# Nanobody mutants against a Trueperella N-acetyltransferase

The target was an N-acetyltransferase from Trueperella, possibly a single domain of it. The binding site combined β-strands carrying several charged side chains with a largely hydrophobic helix near the C-terminus.

Target sequence: MPLRVEHNEAQARFEIFANDERVGLVEYVRNGDAVIFTHTEVSPSVSGQGVGTALVRSALDDVRERGLTAVPICPFVVGYLEKHIGDYRAEGGKVRGATSEDYALILW

Starting nanobody (VHH): EVQLVESGGGVVQPGRSLRLSCAASGFAFSDSVMHWVRQAPGKGLEWIGNIDPDGGTIYNPSLKSLVTISRDDSTNTLYLQMNSLRAEDTAIYYCARVQHSTLDRPRRTYWGKGTLVTVSS

Predicted complex (target, then binder):
């Protein structure tokens, strides 16, 4: 089944589509060069099919290509990076841990 | 309708302790991550910390030794315990809930009205 990820800059999120149906999102907040990943949601209809992994991979690839720094807060992105941070950094990706200032920005 | 109502503020002497409450209604409190934030006069918002549904807490490192966040899901109440209060702790204290976006709606943050704590030397 073809998956397509789109970056919705107006709503500060990446969205994943299966057969042209939007089935997931990963939400972020920007602060300078930081992209702070706050929430991930995948439709139950596609649960367990690697949709969340494909979404987060594509979002992190976009952050890397744009030279920005990924800041994982939501558990799904944290879990993805626990497994993949070495490869991500080897490909030029930047990651840092969340600070209190980052948590304050979620409120906005 | 989501409502957050803080209480327990007032004038206290330096060195004393104070417990603030946030009464929550209109949402599934027991499933929510809840935040405490403060704003001192003339300053920006300062994040104090949060507490997740399982009781796990994350604190602003500069405040970690001074504050404890707790929750009571049976009464839908969030608490902030503050100890050894100083003049610089004078602020309006807010509780907040972030309602993350879903496939059908945008993200929204709900704020309480705030409760004023004045630490008078």

All structures and binding changes came from a predictive model's assessment of each interface, and none was measured. Numbering runs sequentially along each chain and follows no antibody scheme. Target residues are labelled as such, and all others belong to the nanobody. Each mutant was compared with the parent sequence, meaning the best design up to that point.

## CDR3 and target Glu27

Arg107Asp replaced a CDR3 arginine that formed a salt bridge with target Glu27 and a hydrogen bond to the backbone of target Ile106. By the model, the mutant was far less likely to bind. It could not be placed reliably, perhaps because the short, negative aspartate faced another acid and could not reach the backbone.

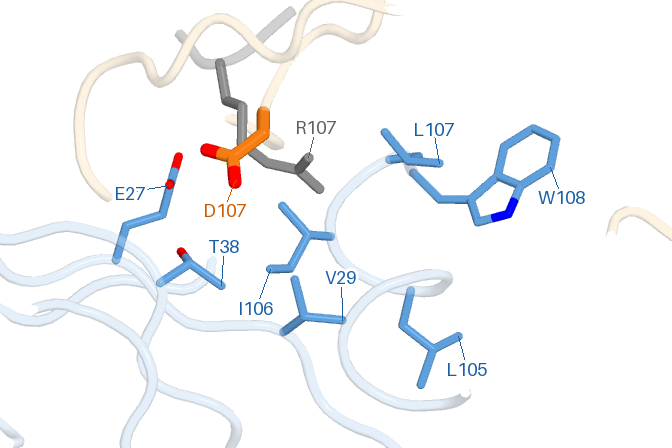
Arg107Asp laid onto the parent pose near target Glu27 and Ile106, with the old side chain gray, the new one orange and target residues blue. Each close-up shows one of several predicted models, with close polar atoms joined by dashes; the text counts only contacts that most of the models share.

His100Tyr + Thr102Ser changed two residues facing the strands. His100 hydrogen-bonded to target Glu27 and rested on target His39, while Thr102 made a backbone hydrogen bond with target Arg13 and lay against target Glu41. Predicted binding was about the same. Tyr100 kept only the histidine contact, Ser102 grazed the surface, and Trp111 gained contact with target Trp108. The lost hydrogen bonds may have mattered little, or been compensated. Neither mutation was kept.

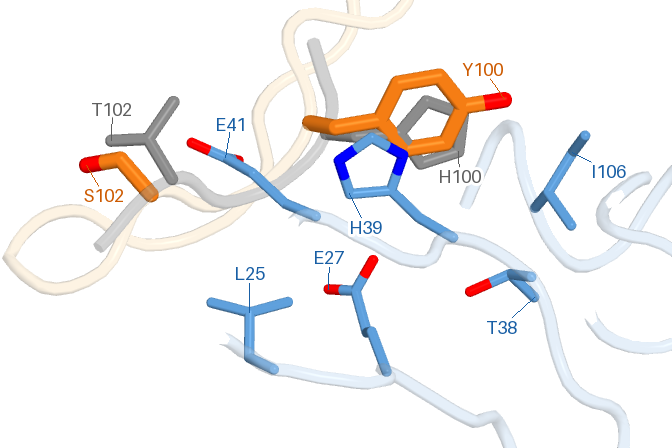
His100Tyr + Thr102Ser beside target Glu27, His39 and Glu41.

Arg107Tyr put a neutral aromatic residue in place of the arginine that paired with target Glu27. The model found this mutant about as likely to bind, and the parent sequence stayed. Tyr107 lost the salt bridge but still hydrogen-bonded to the backbone of target Ile106, while other loop contacts shifted. In this background, the positive charge appeared dispensable.

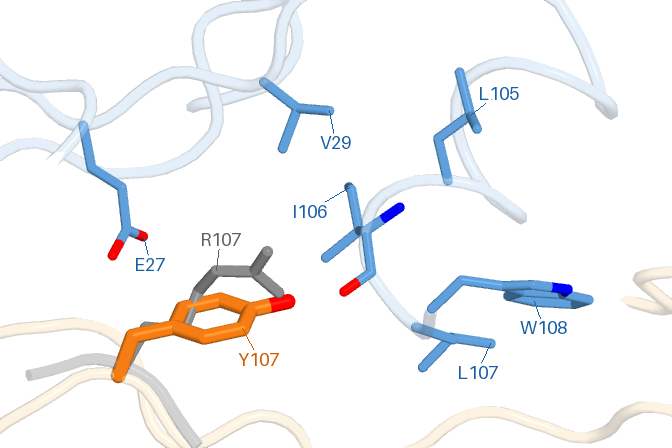
Arg107Tyr near target Glu27, Val29 and Ile106.

Ser101Arg enlarged a serine that held target Glu27 through both backbone and side-chain hydrogen bonds. The result was expected to be a far weaker binder, and no dependable pose emerged. Although its charge complemented the glutamate, arginine was probably too large for this close fit.

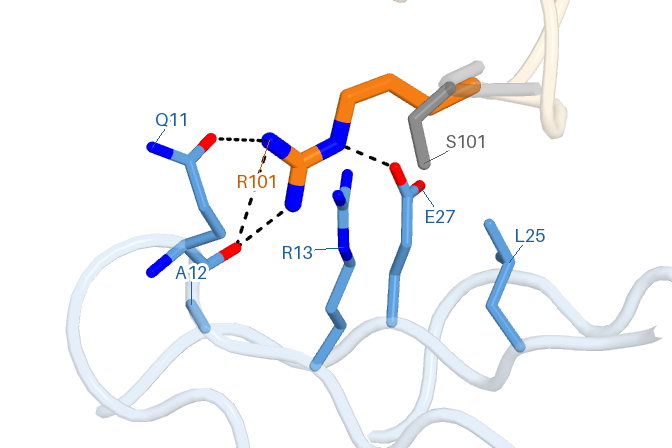
Ser101Arg among target Arg13, Leu25 and Glu27.

## Around target Ile106 and Leu107

Val98Ile added one carbon to a residue at the base of CDR3 that sat against target Ile106 and Leu107. This mutant was more likely to bind, by the model, and became the parent sequence. Ile98 touched the same two residues, so the gain plausibly came from filling the hydrophobic space more fully.

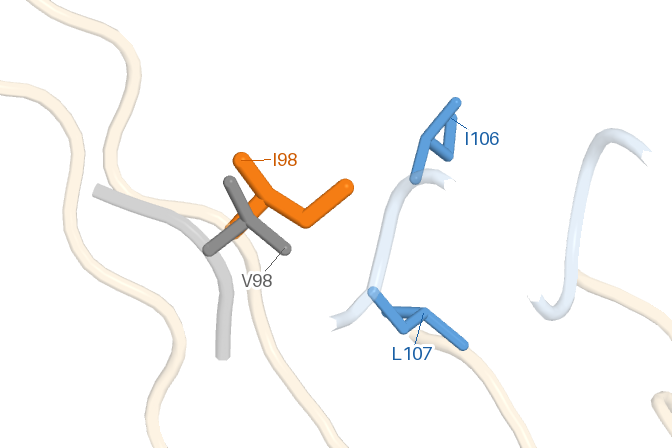
Val98Ile against target Ile106 and Leu107.

Arg107Tyr, now alongside Ile98, again replaced the arginine linking target Glu27 and Ile106. A far weaker binder was expected, and the model gave no trustworthy pose. The contacts did not explain why tyrosine was tolerated with Val98 but not with Ile98. A neutral result in one background had not transferred to another.

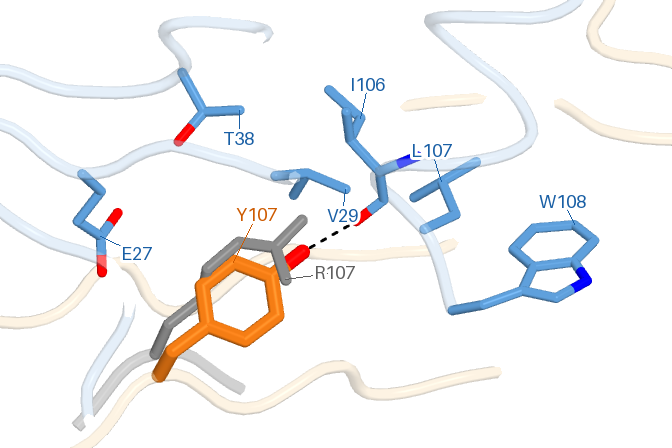
Arg107Tyr near target Glu27, Thr38 and Ile106.

Thr102Tyr + Arg107Lys altered a threonine that now only brushed target Arg13, Leu25 and Glu41, together with the arginine bonded to target Glu27 and Ile106. The model rated binding far less likely and left the placement uncertain. Lysine kept the charge but lacked arginine's reach and broad hydrogen-bonding group, while tyrosine added bulk. Either could have been responsible.

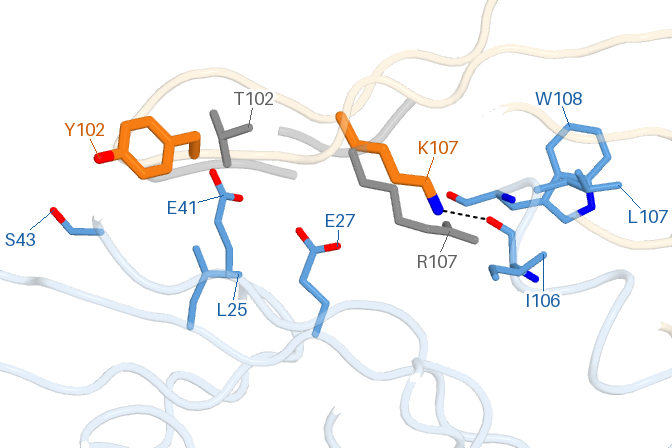
Thr102Tyr + Arg107Lys with target Leu25, Glu27, Glu41 and Ile106.

His35Ile + Arg107Asn changed the CDR1 histidine lying on target Leu107 and the arginine reaching target Glu27 and Ile106. This mutant was expected to bind far more weakly. No reliable contacts could be read. Asparagine may have been too short, though its effect could not be separated from that of Ile35.

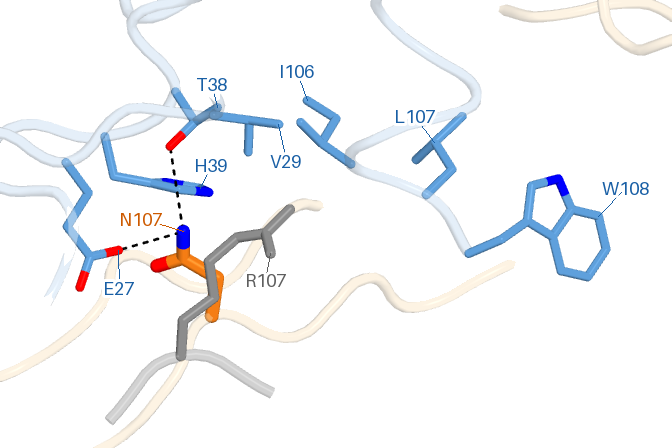
Arg107Asn near target Glu27, Ile106 and Leu107.

## Between the strands and the helix

Ile98Leu + Ser101Arg reshaped the side chain against target Ile106 and Leu107 and replaced the serine bonded to target Glu27. Binding became far less likely, by the model, with no settled pose. Ser101Arg had already been costly alone, so this mutant said little about leucine at position 98.

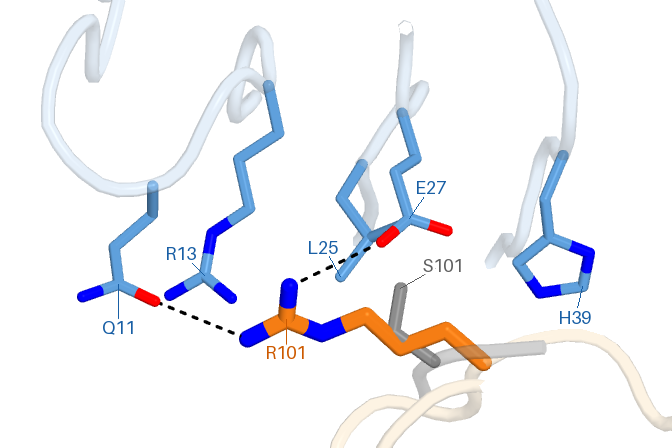
Ser101Arg beside target Leu25, Glu27 and His39.

Arg107Phe placed a nonpolar ring where arginine had bonded to target Glu27 and Ile106. The mutant was expected to be a much weaker binder, and its position was uncertain. A likely factor was that phenylalanine's side chain could make neither polar interaction.

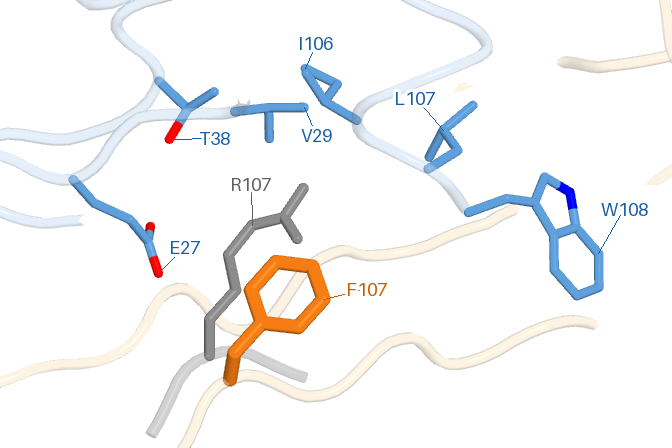
Arg107Phe near target Glu27, Ile106 and Trp108.

Ser101Leu exchanged the hydroxyl that bonded to target Glu27 for a branched hydrocarbon. The model judged the mutant far less likely to bind and found no convincing arrangement. Like arginine here, leucine probably crowded a spot suited to a small hydrogen-bond donor.

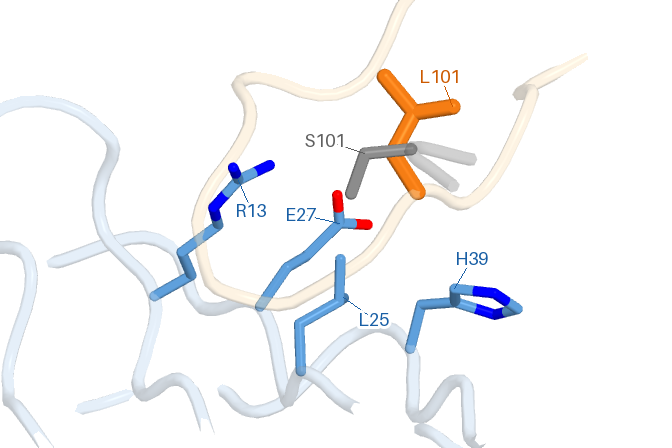
Ser101Leu laid onto the parent pose beside target Glu27 and His39.

Arg107Leu substituted a shorter aliphatic residue for the arginine spanning target Glu27 and Ile106. Expected binding was far weaker, with no dependable pose. As with phenylalanine, hydrophobic bulk seemed unable to stand in for a hydrogen bond to the target backbone.

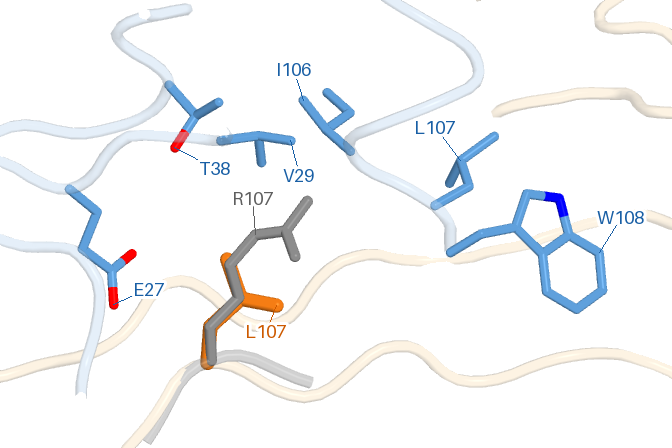
Arg107Leu near target Glu27, Val29 and Ile106.

His100Leu + Thr109Asn changed residues on both sides of CDR3. His100 bonded to target Glu27 and touched target Thr38 and His39, while Thr109 lay on target Leu107 and bonded to its backbone. The mutant was expected to be a stronger binder and became the parent sequence.

Leu100 rested on target His39, and Asn109 hydrogen-bonded to the backbones of both target Ile106 and Leu107. Trp111 gained a bond to the backbone of target Leu107, and Leu103 reached target Glu41. Meanwhile, target Glu27 lost its salt bridge with Arg107 and its backbone hydrogen bond with Ser101. Added bonding at the helix end, where backbone carbonyls often lack partners, may have outweighed these losses, but neither mutation was tried alone.

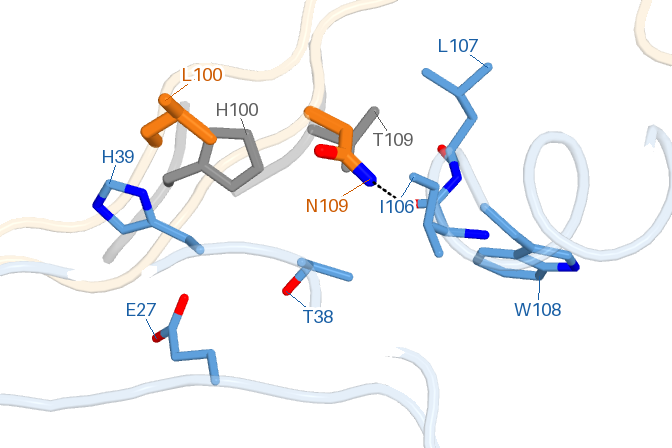
His100Leu + Thr109Asn with target His39, Ile106 and Leu107.

## The middle of CDR3 and its surroundings

Arg105Ser shortened a CDR3 residue that had no persistent contact with the target. By the model, this mutant was far less likely to bind. Ser105 made no lasting contact either, so the interface offered no explanation. The arginine may have supported the loop's shape.

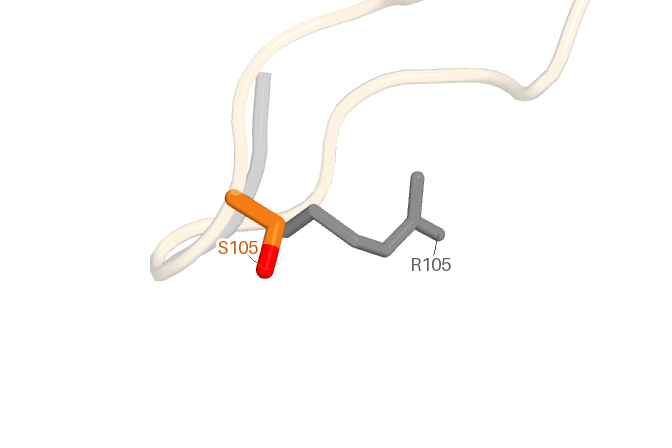
Arg105Ser, with no target residue close enough to be drawn.

Asn50Tyr + Arg107Ser altered a CDR2 residue that skimmed target Tyr103 and the arginine whose remaining bond was to the backbone of target Ile106. A much weaker binder was expected, and the complex was poorly defined. Serine may have fallen short of that backbone, or tyrosine may have crowded the helix.

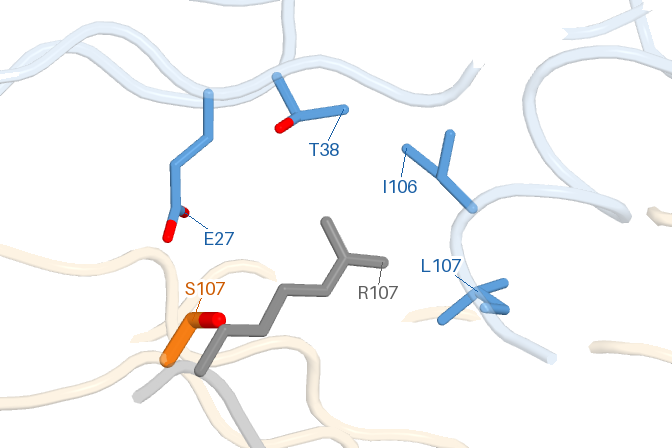
Arg107Ser laid onto the parent pose near target Glu27 and Ile106.

Leu100Gln + Thr102Val made the residue on target His39 polar and removed the hydroxyl from one lightly touching target Leu25 and Glu41. The model considered binding far less likely and gave no reliable placement. Histidine, tyrosine and leucine may all have covered target His39 better than flexible glutamine, but Val102 could equally have been the cause.

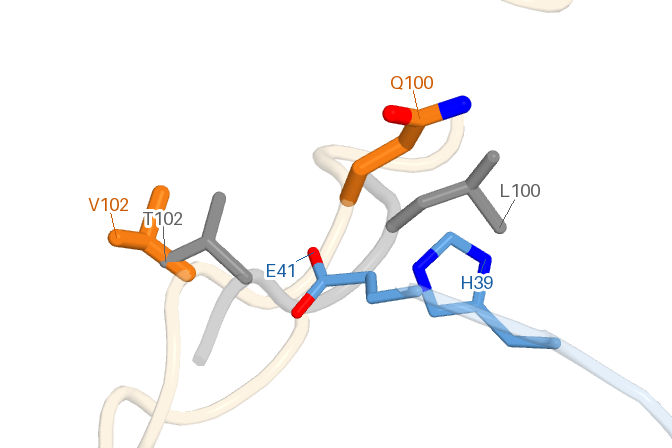
Leu100Gln + Thr102Val beside target His39 and Glu41.

Leu103Val trimmed a residue that spread across target Val23, Gly24, Leu25, Glu41 and Ser43 and made a backbone hydrogen bond with target Arg22. The mutant was expected to be a far weaker binder. Val103 kept the hydrogen bond but lay against only target Gly24, suggesting that leucine's reach across the strands was what mattered.

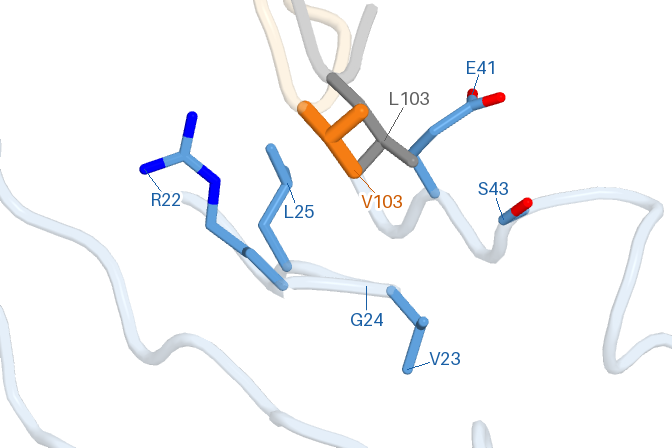
Leu103Val among target Arg22, Gly24, Leu25 and Glu41.

Ser101Glu replaced the serine that hydrogen-bonded to target Glu27 and now also made a backbone bond with target His39. Binding was far less likely, by the model, and no clear pose resulted. Size was again the probable obstacle, perhaps worsened by repulsion from target Glu27.

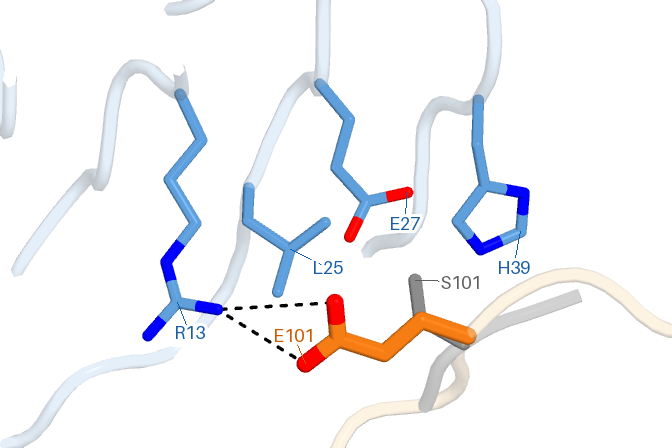
Ser101Glu near target Arg13, Glu27 and His39.

## The whole interface

The best design carried Val98Ile + His100Leu + Thr109Asn. It was expected to be a far stronger binder than the starting nanobody, although its interface was predicted with only moderate confidence.

Final sequence: EVQLVESGGGVVQPGRSLRLSCAASGFAFSDSVMHWVRQAPGKGLEWIGNIDPDGGTIYNPSLKSLVTISRDDSTNTLYLQMNSLRAEDTAIYYCARIQLSTLDRPRRNYWGKGTLVTVSS

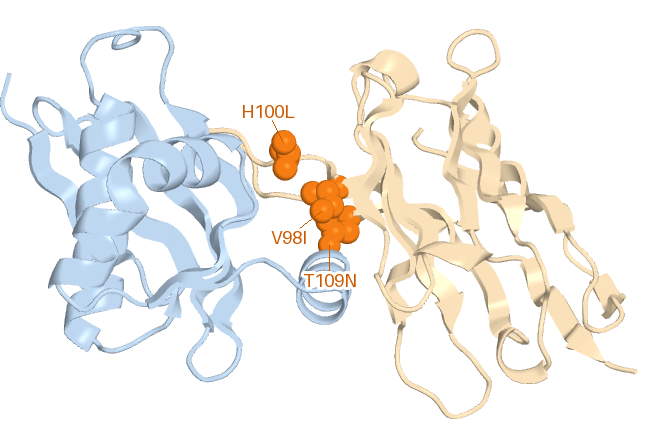
The final complex, with the target pale blue, the nanobody pale orange and the side chains that differ from the start as orange spheres.

At the target helix, the predictions favored hydrophobic cover with hydrogen bonds to the backbone. Ile98 lay against target Ile106 and Leu107, with His35, Leu45, Trp47 and Asn60 also lining the helix, while Arg107, Asn109 and Trp111 bonded to its end. On the strands, they favored a small, polar Ser101 at target Glu27 and a full-length Leu103 across target Val23 to Leu25. Leu100 on target His39 was favored together with Asn109.

The predictions argued against enlarging Ser101, shortening Leu103 or assuming that Arg105 was expendable because it lacked contacts. Position 107 was best left as arginine, apparently more for its long reach as a hydrogen-bond donor than for its salt bridge. Only tyrosine was tolerated there, and only alongside Val98.